# Recognizing a helical surface on a STAS domain

A surface that mixes hydrocarbon with charge poses a problem of placement: a binder must cover the nonpolar side chains without leaving polar groups stripped of water and unpaired. This site, on a STAS domain-containing protein from Phycisphaerae, presents leucines, valines and isoleucines alongside arginines, glutamates and exposed backbone. The binder is an 86-residue minibinder that meets it with two helices. All structures and binding outcomes here are computed, not measured.

Target sequence: MTSHPFDQNMDQAIESTTFGDVSIVGFQTGSLLDESLVRALESTALNAAVTVDRPKLIVDFEGVVHLTSAALGALLTIRREVEGRQGILILASLSPAIDEVFDIACLRPVFAFAANRSAAIDLCQA

Starting binder: PSPSEIEARKKELRKKLKEFEAEVPGVQKVRREFIALDRKTAAAEDGDKKEKLEKELAKLLEKLKESLKTLNAYLEYFFQLHDLSQ

Mutations are always in the binder. Each mutant is built on and compared with the working design, the best so far, which at first is the starting binder.

## The face around target L76 and R80

D38G+L64V gives a predicted loss. Glycine gives up the salt bridge from binder D38 to target R79, and the shorter valine only grazes target L76, against which leucine rests. Either change could be responsible.

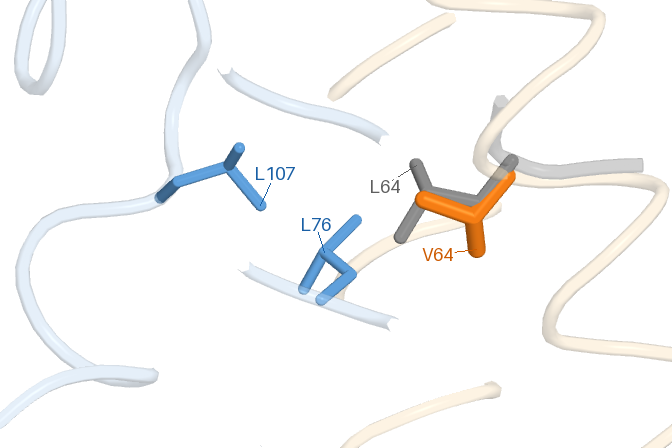
L64V near target L76 and L107, with the old side chain gray, the new one orange and target residues blue. Dashes in these pictures mark polar contacts in a single prediction; the description keeps to bonds found in a majority of the models.

With Q28R+K65M, the modelled interaction is essentially unchanged. Arginine keeps the contact with target C106. Methionine still lies against target G73 but cannot repeat lysine's hydrogen bond to T77, which suggests that bond is dispensable.

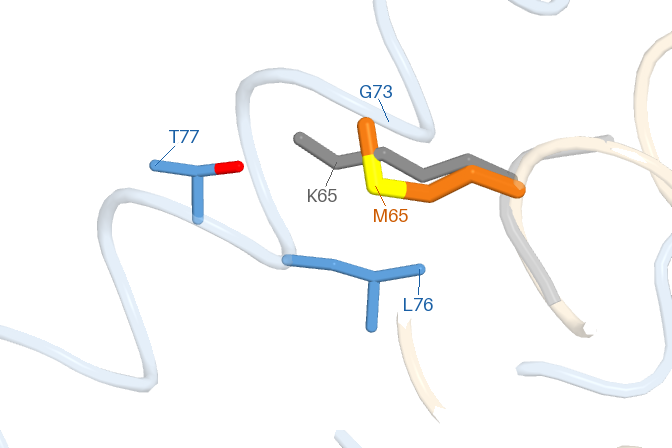
K65M with target G73, L76 and T77.

E54S+L64H brings a large predicted loss. Binder E54 only brushes target R80, and serine drops even that. Histidine abandons the contact with target L76, the likelier cause, since a polar ring is a poor replacement for leucine on a hydrocarbon patch.

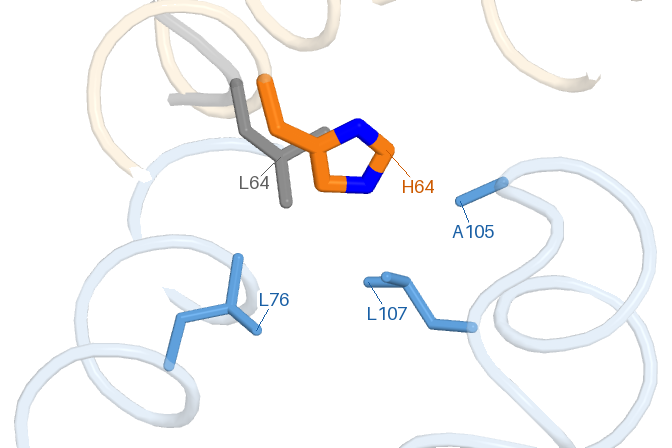
L64H with target L76, A105 and L107.

A58D+L61E leaves predicted binding about level. Both new carboxylates form salt bridges with target R80, and glutamate retains leucine's contacts with L76 and R80. Exposed ion pairs may only just repay the cost of shedding water.

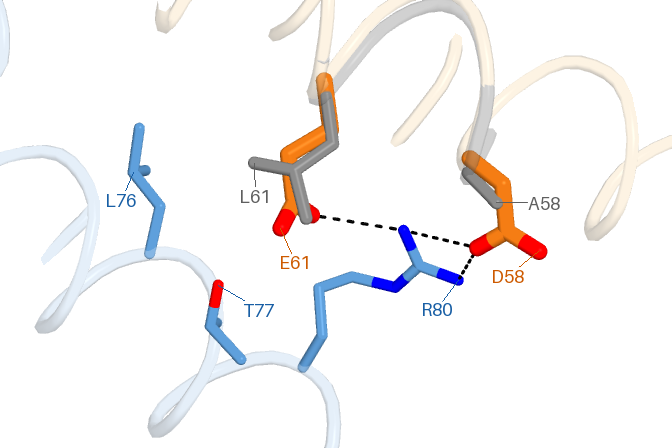
L61E and A58D with target L76, T77 and R80.

The modelled interaction gets much weaker with L64K+L71M. Methionine keeps leucine's contact with target A105 and adds I104. Lysine, however, merely skims target L76, A105 and L107, and a charge without a partner among these nonpolar groups is plausibly costly.

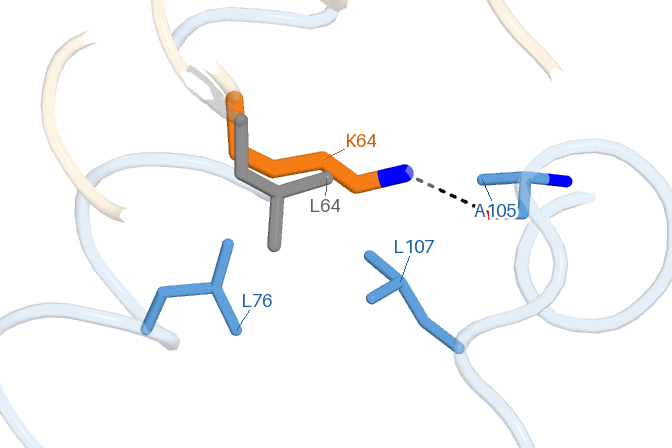
L64K with target L76, A105 and L107.

For L61M+K65Q, the result is a predicted loss. Methionine preserves the contacts with target L76 and R80. Glutamine keeps the hydrogen bond to target T77, adds one to the G73 backbone and reaches L76. These contacts do not explain the decline.

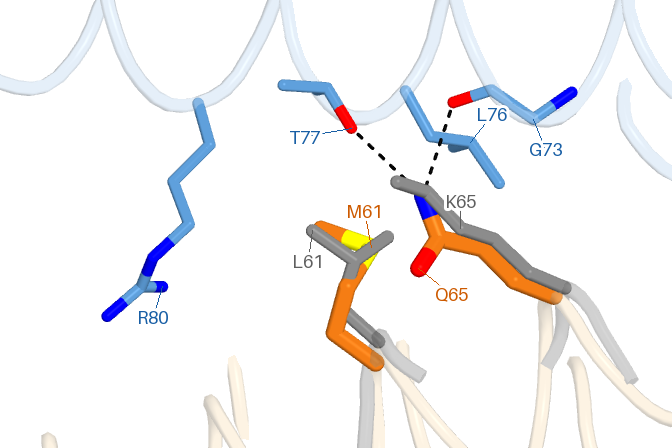
K65Q and L61M with target G73, L76, T77 and R80.

D38W+K65Y makes the modelled interaction far weaker. Tyrosine reproduces lysine's contacts with target G73 and T77, while tryptophan lies against target R79 and E83 in place of a salt bridge. Binder L61 also leaves target R80. The lost ion pair or the bulk of either ring may be at fault.

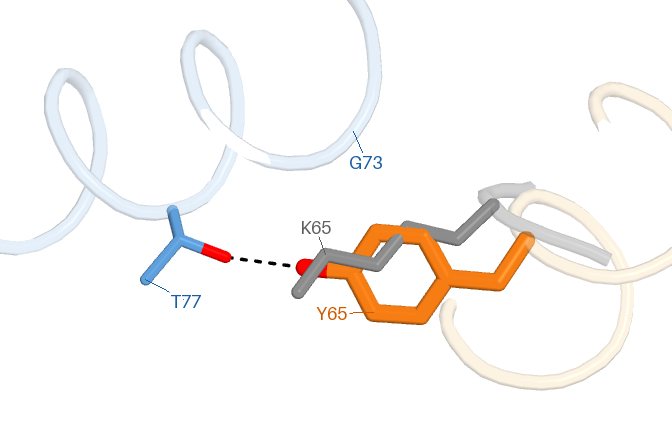
K65Y with target G73 and T77.

## The helix bearing target A97 and I104, and the flanking surface

F78H+D83S produces a predicted gain. Histidine keeps phenylalanine's contacts with target E100 and I104, gives up V101 and hydrogen bonds to the A97 backbone, a reasonable fit for a partly polar spot. Serine drops aspartate's hydrogen bond to target H66, but binder E76 takes up that partner, and binder F79 gains target A97. Neither mutation can be credited alone, and both enter the working design.

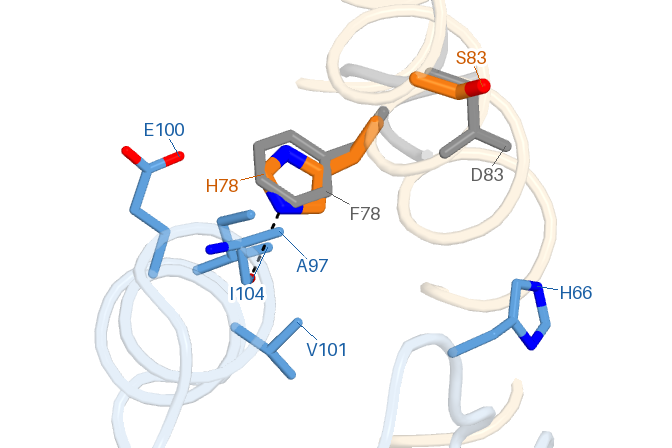
F78H and D83S with target H66, A97, E100, V101 and I104.

Q28E+E54D has no appreciable predicted effect. Glutamate touches target C106 as glutamine does. In the working design, binder E54 now holds target R80 through a salt bridge and a backbone hydrogen bond; the shorter aspartate keeps the salt bridge, apparently enough here.

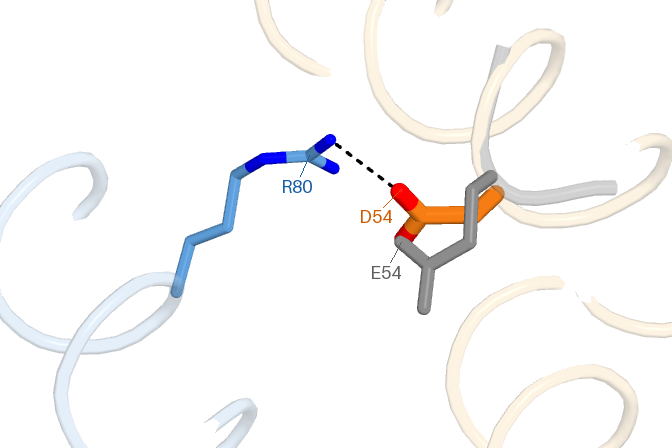
E54D with target R80.

A large predicted loss follows V27A+F34M. Alanine, like valine, hardly meets target A105. Methionine trades phenylalanine's glancing contacts with target L76, R79 and V110 for a firmer one with V110, while binder I35 loses target P109. Such small changes explain little; the original residues may help brace the binder's own helices.

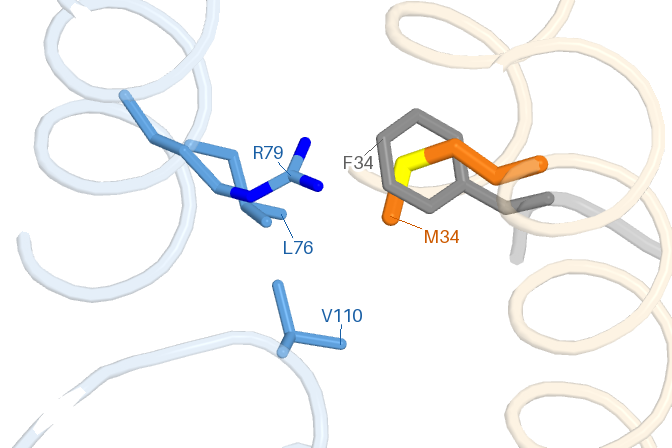
F34M with target L76, R79 and V110.

With K69L+L71Y, the modelled interaction gets weaker. Binder position 69 stays at the fringe of target S69. Tyrosine retains leucine's contacts with target I104 and A105 and adds a hydrogen bond to the I104 backbone, so the contacts offer no clear reason for the loss.

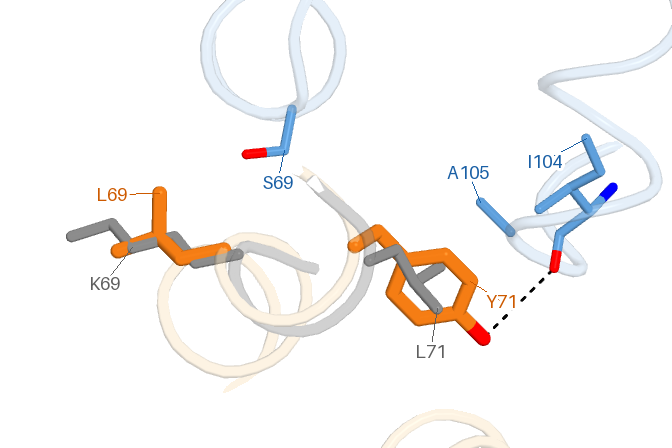
L71Y and K69L with target S69, I104 and A105.

L64I+H78Y causes a steep predicted loss. Isoleucine, branched close to the backbone like valine, scarcely reaches target L76. Tyrosine keeps histidine's bond to the target A97 backbone, adds one to E100 and touches V101, but binder Y74 loses target I104 and binder F79 loses A97. Poor shape at 64 and crowding at 78 are both plausible.

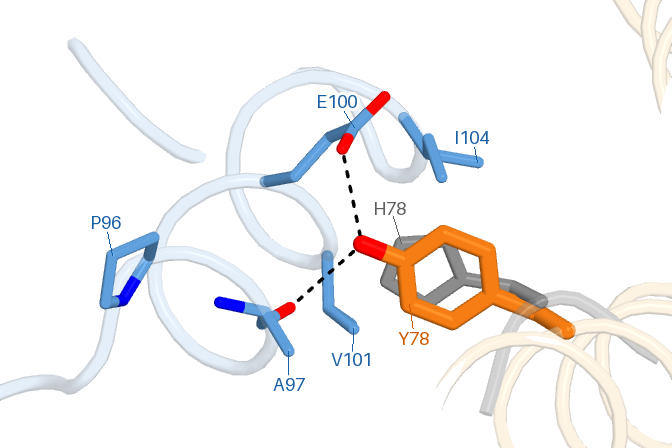
H78Y with target P96, A97, E100, V101 and I104.

V27W+A58Y leaves the modelled interaction much weaker. Where the small residues make only faint contact, tryptophan now presses on target A105 and tyrosine on R80, while binder I35 loses target P109. The rings may wedge the partners out of their previous fit.

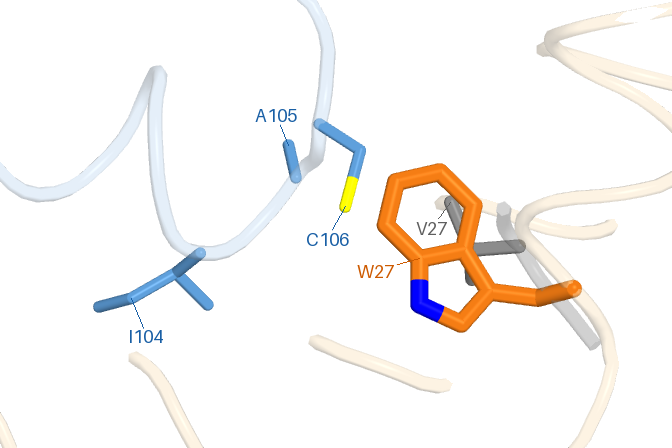
V27W with target I104, A105 and C106.

For N72Y+F79L, the predicted loss is large. Tyrosine exchanges asparagine's hydrogen bonds to target S69 for bonds to H66 and the L67 backbone. Leucine holds none of the patch that phenylalanine covers: target V65, H66, L67, A97, I98 and V101. Vacating so broad a surface is probably expensive, although the tyrosine may also disturb the fit.

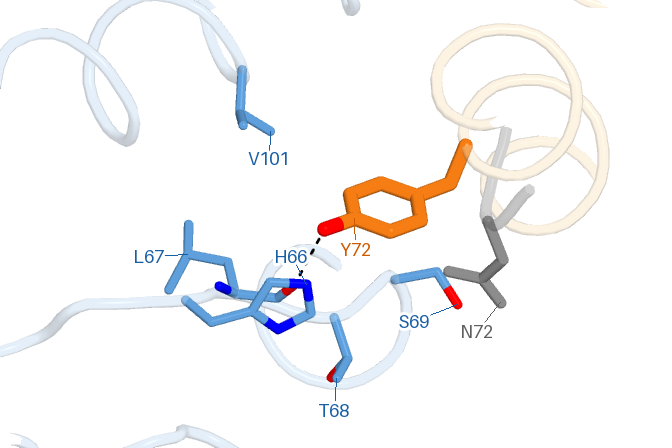
N72Y with target H66, L67, T68, S69 and V101.

## The turn at target C106 and the adjoining nonpolar surface

R31S+N72D makes the modelled interaction stronger. Arginine hydrogen bonds to the target C106 backbone; serine bonds to the A105 backbone instead and still touches C106. Binder V24 and Q28 now engage target I104, and binder F34 meets V110, as though the smaller residue lets the first helix settle closer. Aspartate preserves asparagine's hydrogen bonds to target S69 and fits more snugly against it. Their separate shares are unknown, and both mutations join the working design.

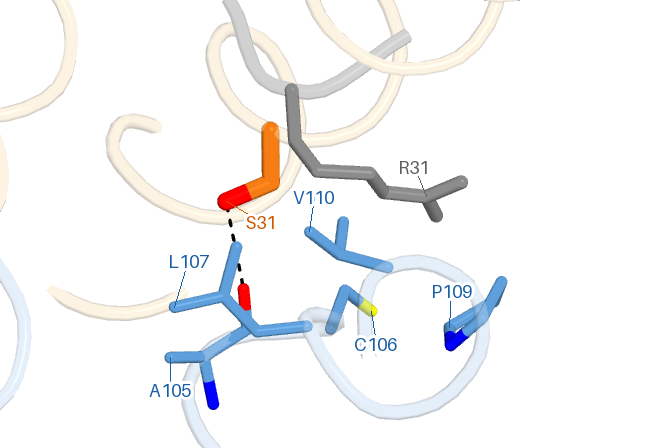
R31S with target A105, C106, L107, P109 and V110.

S31A+H78F registers neither a predicted gain nor a loss. Alanine still touches target C106, and phenylalanine recovers V101, but the hydrogen bonds to the target A105 and A97 backbones disappear. Neither bond seems essential, so smallness may be what counts at binder position 31.

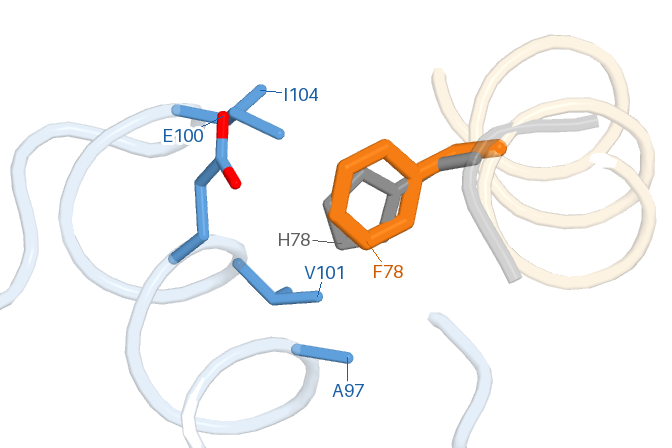
H78F with target A97, E100, V101 and I104.

The modelled interaction holds steady with Q28R+L75F. Arginine keeps glutamine's bond to the target I104 backbone and adds one to that of D103. Phenylalanine retains target V101 and swaps T68 for L72 and I104, while binder L71 loses target A105. This looks like an even exchange of nonpolar contact.

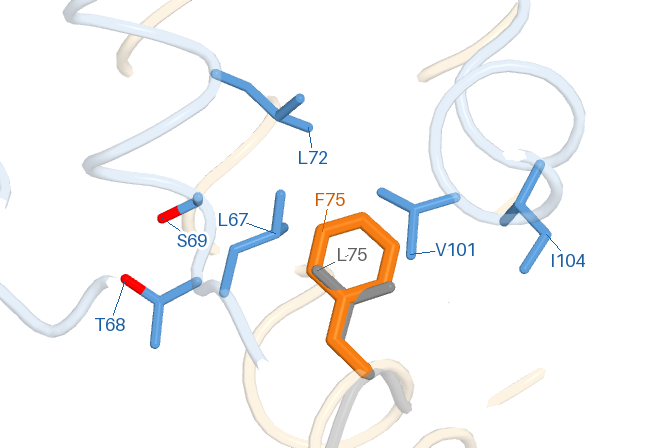
L75F with target L67, T68, S69, L72, V101 and I104.

S31W+R39M yields a large predicted loss. Methionine gives up only arginine's faint contact with target P109. Tryptophan touches target C106 but lacks serine's hydrogen bond, and binder V24 and Q28 both lose target I104. Since the alanine mutant manages without that bond, bulk is the likelier problem.

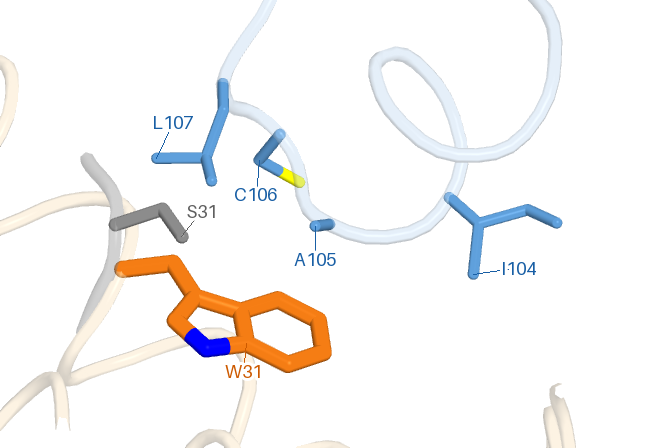
S31W with target I104, A105, C106 and L107.

With L61M+L64M, predicted binding stays about the same. Both methionines keep the leucines' contact with target L76, and they extend to R80 and L107 respectively. A flexible nonpolar chain can apparently stand in for leucine at both positions here.

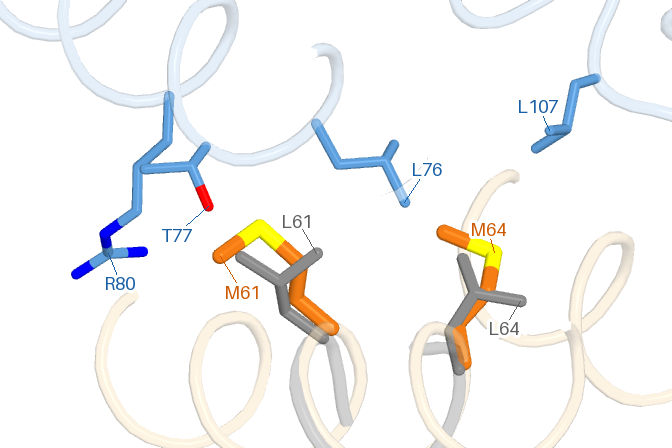
L61M and L64M with target L76, T77, R80 and L107.

## The interface as a whole

The best design carries R31S+N72D+F78H+D83S. Its modelled interaction is stronger than that of the starting binder, and its interface is predicted with confidence.

Final binder: PSPSEIEARKKELRKKLKEFEAEVPGVQKVSREFIALDRKTAAAEDGDKKEKLEKELAKLLEKLKESLKTLDAYLEYHFQLHSLSQ

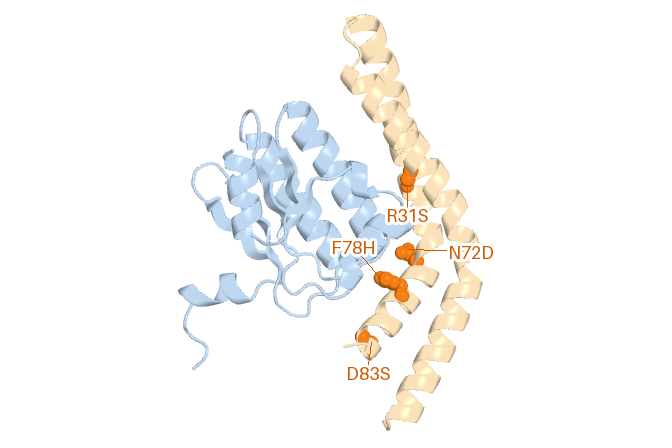
The final complex, with the target pale blue, the binder pale orange and side chains that differ from the start as orange spheres.

The predictions favor a nonpolar strip on the binder's second helix: L61 and L64 against target L76, L68 against L72 and L107, L71 against A105, Y74 against I104, L75 against V101, and F79 across the patch from V65 to V101. Binder position 64 appears to need leucine or methionine, since every mutant with valine, isoleucine, histidine or lysine there shows a predicted loss. Position 79 seems best left as phenylalanine, whereas 75 accepts leucine or phenylalanine, and 78 histidine or phenylalanine.

On the first helix, the predictions favor a small residue at 31, beside target A105 and C106, with F34 and I35 covering target V110. Among polar contacts, they support keeping binder D38 opposite target R79 and a compact hydrogen-bonding residue at 72 for target S69. Position 28 is permissive, and extra salt bridges to target R80 bring no evident benefit.

Because the mutations come in pairs, these preferences are inferences. The most consistent warning concerns bulk: every mutant that introduces tryptophan or tyrosine gives a predicted loss, even when the ring makes new contacts.